The target was ferrochelatase: MVPELARRRFMIVPALIDERLAGMLYYVLLLRNWRGEAKRDRQSPAADSHWGDATLDATLLALKSGIEQVCGCWLLPTYAYARLYFHGDDLARHRDRAACQVAATIHLGSSGGPAPPIWFEPDVAVIQRAGDAVVYLGDSIDHWREPFGGENFGQLFLNYVFADGERAELIHDGRRNAFPPSLSPRPAAATPGGVR

The starting binder was a nanobody, numbered sequentially along its chain: QVQLVESGGGVVQPGRSLRLSCAASGFTSRIVWMGWYRQAPGKQRELVASIIIRFRILNYADSVKGRFTISRDNSKNTMYLQMNSLKPEDTAVYYCATITFDDSGSSEYWGQGTQVTVSS

Predicted structure:
């Protein structure tokens, strides 16, 4: 793990993806909103939520190598998530669950004003342009967003665990058939309790 | 053999400049991070400046922001630390370090260090 990430538990990564890819993913969220295809969650209950589709899972796999190079660590993918926030929506101060050992939050685009900063404890604000990411130790650091004053903004969240760590069984967030082995192989199972 | 060789240290007056070089050779694994540490007598080693190579992410200690600049020459596999407006508190041994990343994991490598002394 690179020293800055080990010490601060977050790292700013400008242009993790280019603006064209960010814009395409932002349009996916806008079209899903228009078509009534978004889901809801309890963390930001008025915002659109997205998970479990091939587009998001493809970004989880395609961006893993870049995030590994930022961290200096091998990673296993757990899940990808996206949210479209609307006027007045926020993200309450929290830490992520065990499946989010290394997380990336990527700004996709906004309408009616710039996205609000993402905050990290104790009091660090990070402003993102489309394609910018923050890579962070998601279950180890508090993070939040204040209420948004514009029309909408989109974020992509990519989540991983350390490949050689104690959480390798959280691969794919327990979705056994979501990924072919050729694209995302599962690590070898730990040796069973060894009664001959 | 993996080697990191620092050069460019010396004795200078306050307000002057020095440029440190770190030549990396013998690496067979991908270097993902390069950094400069310093250690003053009786003090702990501190990270002064670093580069995450994939995305050219530069980081600096607060004590050197605006005065020091880290850079890299990809063609020569060499990293530099330009140190401007030097102060007596910058007196330390400066070490180059790298982190490599391959199929067997990450490894950290260190140079021997170069002395920088800032005195009138």
């Amino acid at each position: 793990m690179v020293p800055e990430l080990a010490r601060r538990r977050f790292m700013i990564v400008p242009a993790l993806i280019d603006e064209r890819l960010a814009g395409m993913l932002y349009y996916v969220l806008l079209l899903r909103n228009w078509r009534g295809e978004a889901k809801r969650d309890r963390q930001s209950p008025a915002a659109d939520s997205h998970w479990g589709d091939a587009t998001l899972d493809a970004t989880l796999l395609a961006l893993k190598s870049g995030i590994e190079q930022v961290c200096g660590c091998w990673l296993l993918p757990t899940y990808a998530y996206a949210r479209l926030y609307f006027h007045g929506d926020d993200l309450a101060r929290h830490r992520d669950r065990a499946a989010c050992q290394v997380a990336a939050t990527i700004h996709l685009g906004s309408s009616g004003g710039p996205a609000p900063p993402i905050w990290f404890e104790p009091d660090v604000a990070v402003i993102q342009r489309a394609g910018d990411a923050v890579v962070y130790l998601g279950d180890s650091i508090d993070h939040w967003r204040e209420p948004f004053g514009g029309e909408n903004f989109g974020q992509l969240f990519l989540n991983y665990v350390f490949a050689d760590g104690e959480r390798a069984e959280l691969i794919h967030d327990g979705r056994r058939n979501a990924f072919p082995p050729s694209l995302s192989p599962r690590p070898a199972a730990a040796t069973p309790g060894g009664v001959r | 053999q993996v080697q990191l060789v620092e050069s460019g240290g010396g004795v200078v007056q306050p307000g002057r400049s020095l440029r440190l070089s770190c030549a990396a050779s013998g690496f067979t694994s991908r270097i993902v991070w390069m950094g400069w540490y310093r250690q003053a007598p009786g003090k702990q080693r501190e990270l002064v400046a670093s580069i995450i190579i994939r995305f050219r992410i530069l980081n600096y200690a607060d004590s050197v922001k605006g005065r020091f600049t880290i850079s890299r020459d990809n063609s020569k596999n060499t990293m530099y630390l330009q140190m401007n407006s030097l102060k007596p508190e910058d007196t330390a041994v400066y070490y180059c370090a790298t982190i490599t990343f391959d199929d067997s994991g990450s490894s950290e490598y260190w140079g021997q260090g170069t002395q920088v002394t800032v005195s009138s």

All structures and outcomes described here came from computational predictions of the binding interface, and none was measured.

## Variant 1: F55V

Following F55V, the binder was predicted to bind less tightly than the starting design, which served as the first baseline. In CDR2, F55 had rested against target V13, L16, G66 and V70, a nonpolar patch where a strand, a loop and a helix met. The valine variant could not be placed reliably on the target, possibly because its short side chain could not span this patch.

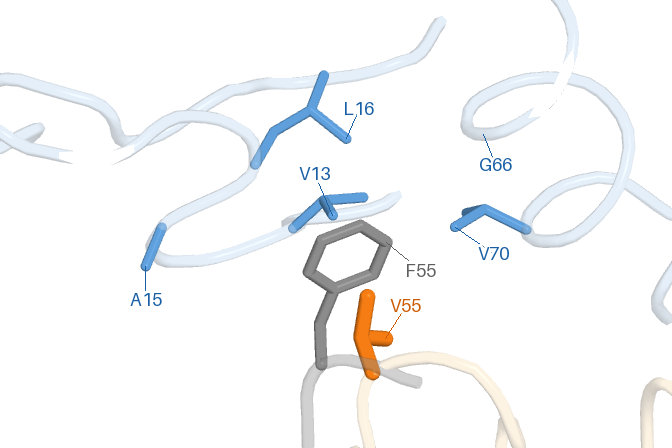
Binder edit F55V is shown with the old side chain in gray, the new one in orange and target V13, A15, L16, G66 and V70 in blue. These views use one predicted model apiece and draw its polar contacts as dashes; only those that persist from model to model count as bonds in the text.

## Variant 2: R30N+F101K

Taken together, R30N+F101K appeared to disfavor binding in the prediction. R30 in CDR1 had contacted target Q69, while F101 in CDR3 had covered target E68, G72, C73 and W74. No dependable binding geometry emerged. Burying a charged lysine in place of a nonpolar ring may have been costly, but the edits were not tested separately.

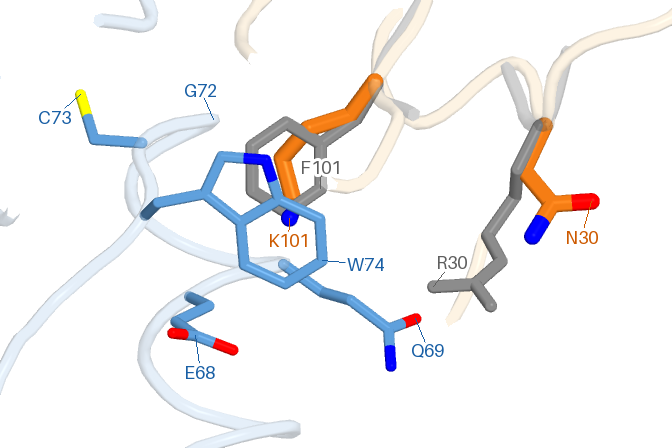
Binder edits R30N+F101K are overlaid on the baseline pose with target E68, Q69, G72, C73 and W74.

## Variant 3: W33R+F55I

Predicted binding after W33R+F55I was weaker. W33 in CDR1 had lain against target V2 and P3 and formed a hydrogen bond to target E4, while binder F55 had covered the nonpolar patch. With both aromatic side chains gone, the binder's placement was uncertain, and either loss could have been responsible.

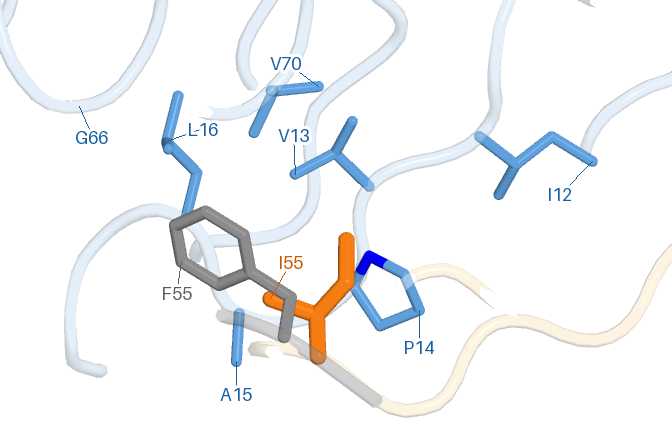
Binder edit F55I is shown with target V13, L16, G66, V70 and their neighbours.

## Variant 4: S50Y

Introducing S50Y into the binder lowered its predicted affinity. The small S50 in CDR2 had formed a hydrogen bond to target E4. Tyrosine also carries a hydroxyl, but at the end of a bulky ring that probably overshot this partner. The complex was too uncertain to confirm that explanation.

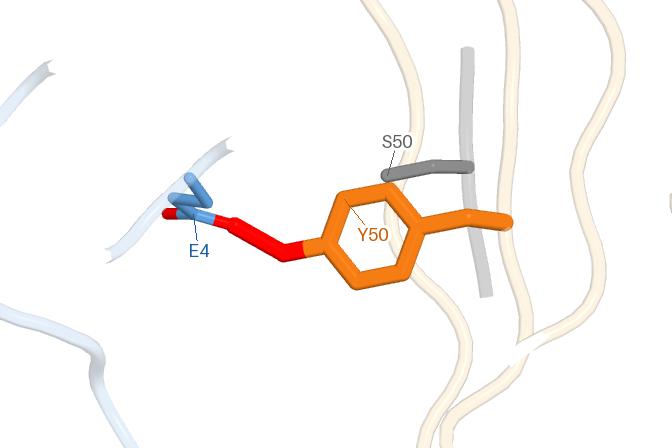
Binder edit S50Y is shown beside target E4.

## Variant 5: D103R

Swapping in D103R left the nanobody a stronger predicted binder, and this variant became the baseline. D103 in CDR3 had only grazed target W74, and arginine made similarly slight contact with target A188 and A189. The charge reversal may have helped at the edge of the interface, but these contacts did not explain the gain.

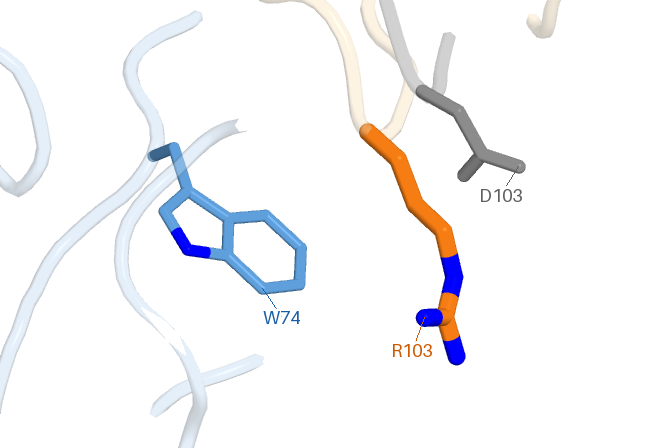
Binder edit D103R is shown near target W74.

## Variant 6: F55M+F101G

For the F55M+F101G variant, predicted affinity fell sharply relative to the new baseline. Flexible methionine replaced the ring facing target V13 and V70, and glycine left no side chain to cover target G72 and W74. The binder had no well-defined position, plausibly because both patches lost packing at once.

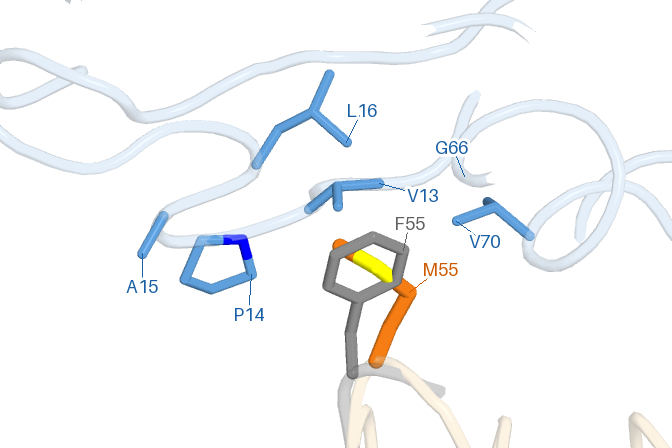
Binder edit F55M is overlaid on the baseline pose with target V13, L16, G66 and V70.

## Variant 7: W33F

Following W33F, the binder was expected to hold the target less tightly. Phenylalanine kept an aromatic face for target V2 and P3, but it was smaller and lacked an indole NH to offer target E4. Either difference could have mattered, and the new contacts could not be established.

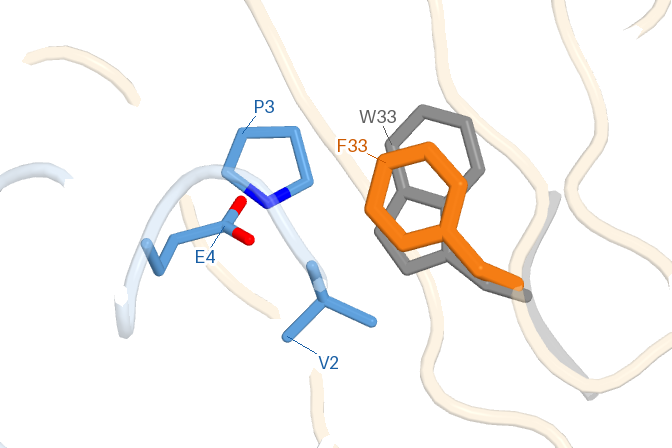
Binder edit W33F is shown with target V2, P3 and E4.

## Variant 8: W33N

Taken on its own, W33N appeared to disfavor predicted binding strongly. No reliable complex emerged. Asparagine can donate a hydrogen bond, but it probably lacked the reach and broad surface with which tryptophan had engaged target V2, P3 and E4 together.

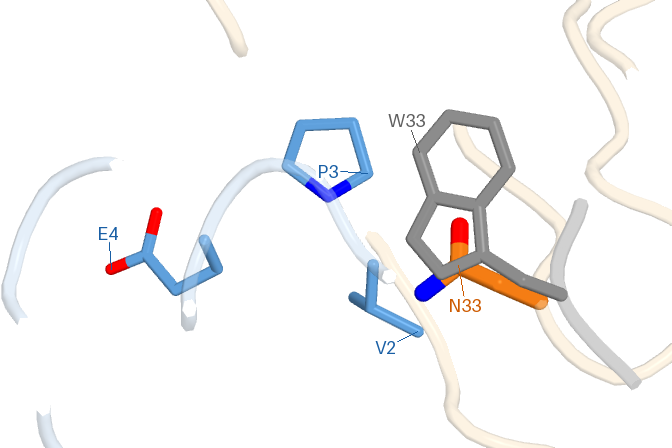
Binder edit W33N is shown with target V2, P3 and E4.

## Variant 9: F55S

Computed binding after F55S was far weaker. Small, polar serine offered little to replace the ring's contacts with target V13, L16, G66 and V70, and the binder's position became uncertain. Together with F55V, this suggested that the patch needed a large hydrophobic partner.

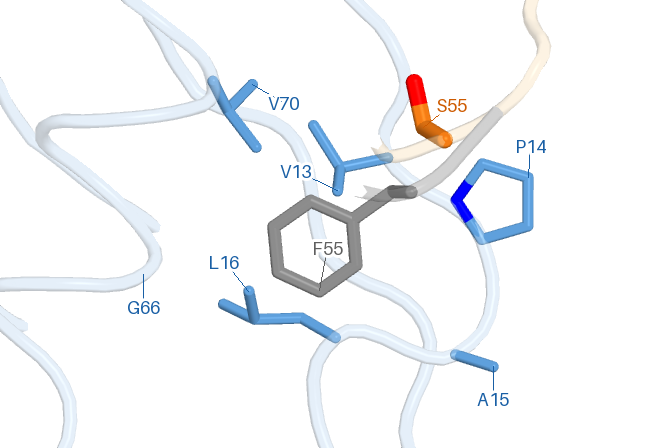
Binder edit F55S is shown with target V13, L16, G66 and V70.

## Variant 10: F101W

Introducing F101W greatly lowered the binder's predicted affinity. Phenylalanine had fitted against target E68, G72, C73 and W74, whereas the tryptophan variant had no trustworthy placement. Since both residues are aromatic, the extra bulk of the indole was a likely cause.

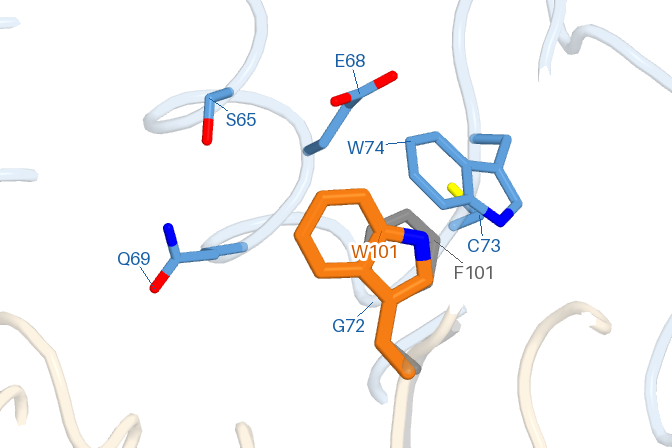
Binder edit F101W is shown with target E68, G72, C73 and W74.

## Variant 11: S50R

Swapping in S50R left a much weaker binder in the prediction. Arginine could in principle have replaced the serine's hydrogen bond to target E4 with a salt bridge, but no credible arrangement emerged. Binder W33, L47 and N59 also gathered around that glutamate, so space was probably too limited for arginine, as for tyrosine.

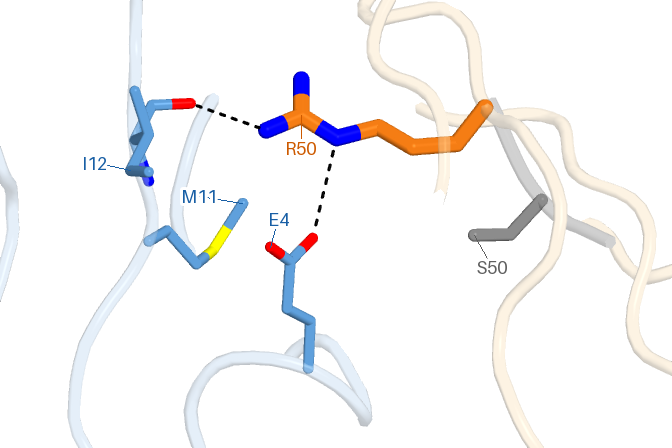
Binder edit S50R is shown with target E4, M11 and I12.

## Variant 12: F101L

For the F101L variant, predicted affinity rose sharply, and the edit joined D103R in the baseline. Leucine met the same target residues as phenylalanine: E68, G72, C73 and W74. The identity of the partners therefore did not explain the gain. A smaller, branched side chain may have followed this surface more closely than a flat ring while keeping the contact nonpolar.

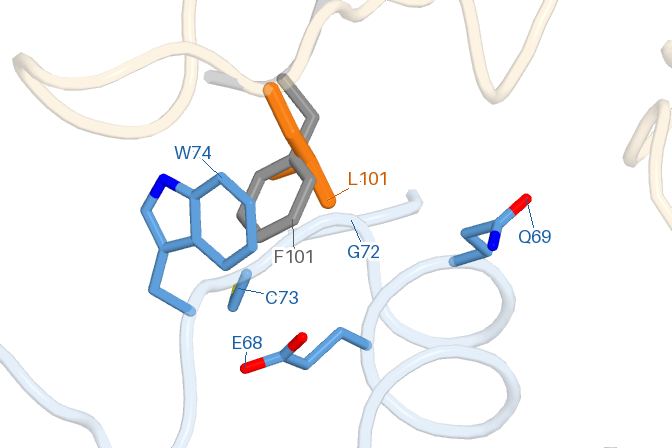
Binder edit F101L is shown with target E68, Q69, G72, C73 and W74.

## Variant 13: V32N+R54T

Following V32N+R54T, the binder was predicted to bind far less tightly. V32 in CDR1 and R54 in CDR2 had both leaned against Q69 on a target helix. One position became polar and the other shorter and uncharged, leaving the complex poorly defined. This variant alone could not assign the loss to either edit.

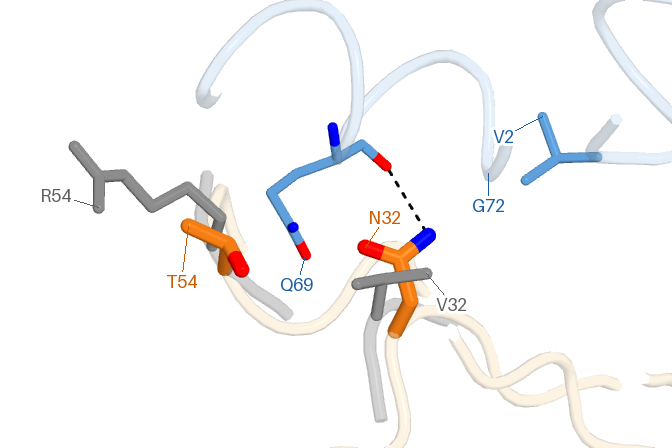
Binder edits V32N+R54T are shown with target V2, Q69 and G72.

## Variant 14: V32L

Taken on its own, V32L appeared to disfavor modelled binding strongly. Leucine still touched target Q69, but the binder shifted, separating its R30 from target Q69 and its L101 from target E68. A single extra carbon seemed enough to disturb packing elsewhere, even though the local contact survived.

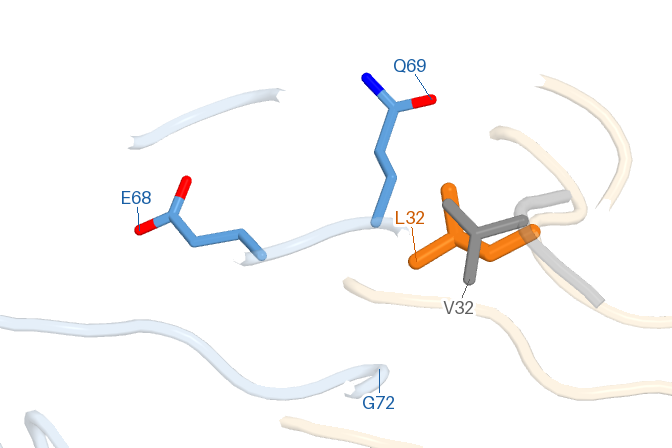
Binder edit V32L is shown with target E68, Q69 and G72.

## Variant 15: R54E

Predicted binding after R54E was about the same, and the baseline kept arginine. Glutamate lay against target Q69 as arginine had. Tolerance of a charge reversal suggested that this contact with a neutral glutamine depended little on charge.

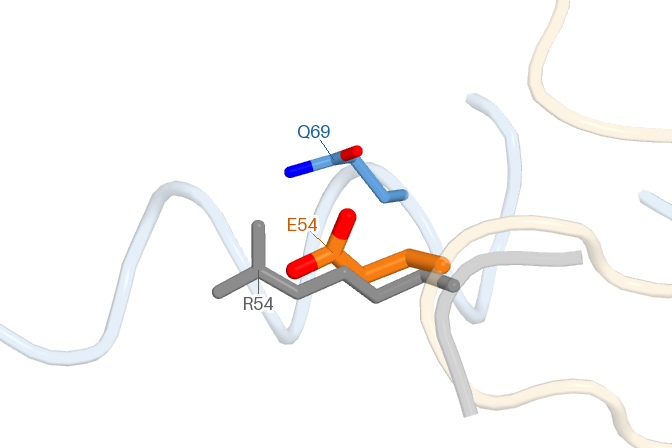
Binder edit R54E is shown beside target Q69.

## Variant 16: I52M

Introducing I52M lowered the binder's computed affinity by a wide margin. I52 in CDR2 had bridged target M11 on a strand and V70 on a helix, but the methionine variant could not be positioned with confidence. Both side chains are hydrophobic, so the compact, branched shape of isoleucine probably mattered.

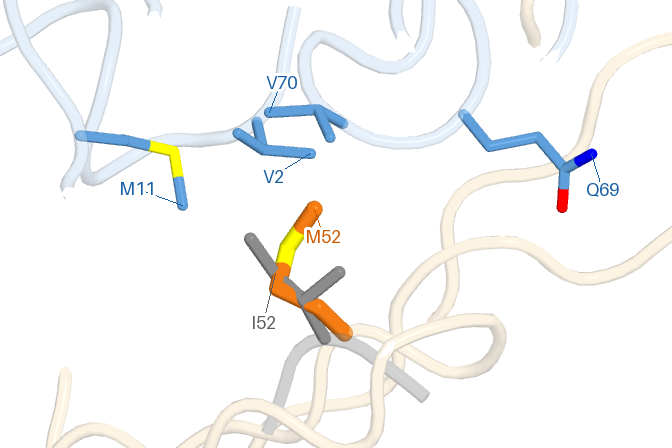
Binder edit I52M is shown with target V2, M11, Q69 and V70.

## Variant 17: I99L+D102T

Swapping in I99L+D102T produced a stronger predicted binder, and both CDR3 edits entered the baseline. I99 had only brushed target M1, V2, P3 and G72, whereas L99 settled against M1, V2 and G72. Binder I52 also gained contact with target V2, and T102 preserved the backbone hydrogen bond from D102 to target W74. Closer packing at the target's N-terminus was a plausible explanation, although neither edit was tested alone.

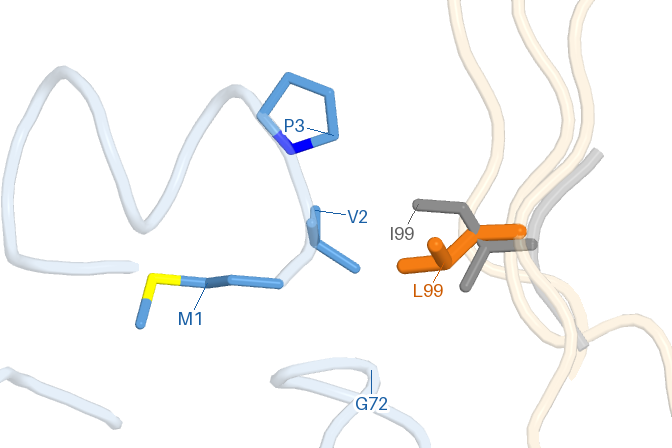
Binder edit I99L is shown with target M1, V2, P3 and G72.

## Variant 18: L101W

For the L101W variant, predicted affinity fell steeply relative to the baseline. Leucine's contacts with target E68, G72, C73 and W74 gave way to an uncertain placement. As with F101W, the indole was probably too large for this site.

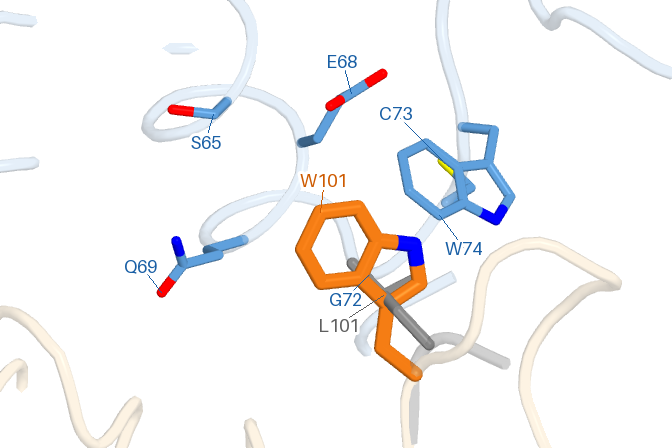
Binder edit L101W is shown with target E68, G72, C73 and W74.

## The final design

The best design was variant 17, carrying I99L+F101L+D102T+D103R: QVQLVESGGGVVQPGRSLRLSCAASGFTSRIVWMGWYRQAPGKQRELVASIIIRFRILNYADSVKGRFTISRDNSKNTMYLQMNSLKPEDTAVYYCATLTLTRSGSSEYWGQGTQVTVSS

Its interface was modelled with confidence, and its predicted binding was far stronger than that of the starting design.

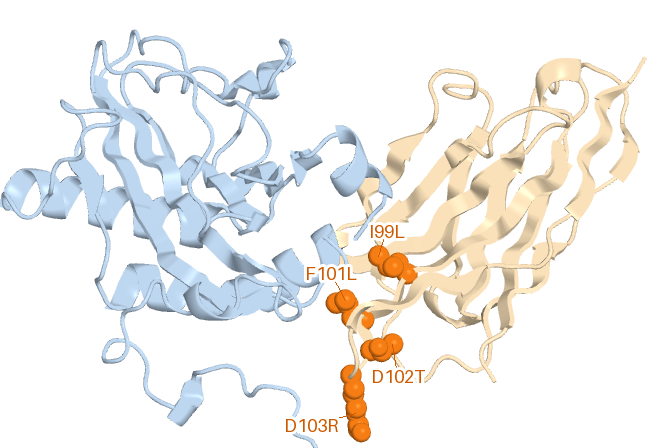
The final complex is shown with the target in pale blue, the binder in pale orange and the side chains changed from the start as orange spheres.

The predictions favored nonpolar side chains matched in size and shape to each part of the target. These were aromatic F55 over target V13, L16, G66 and V70, branched I52 against target M11 and V70, compact V32 beside target Q69, and L101 against target E68, G72, C73 and W74. Target E4 was best served by hydrogen bonds from a small S50 and from W33, which also covered target V2 and P3. The binder further benefited from R103 and from L99 paired with T102, while its position 54 accepted either charge.

The predictions argued against shrinking binder W33 or F55, enlarging V32 or S50, exchanging I52 for methionine, or placing tryptophan at position 101.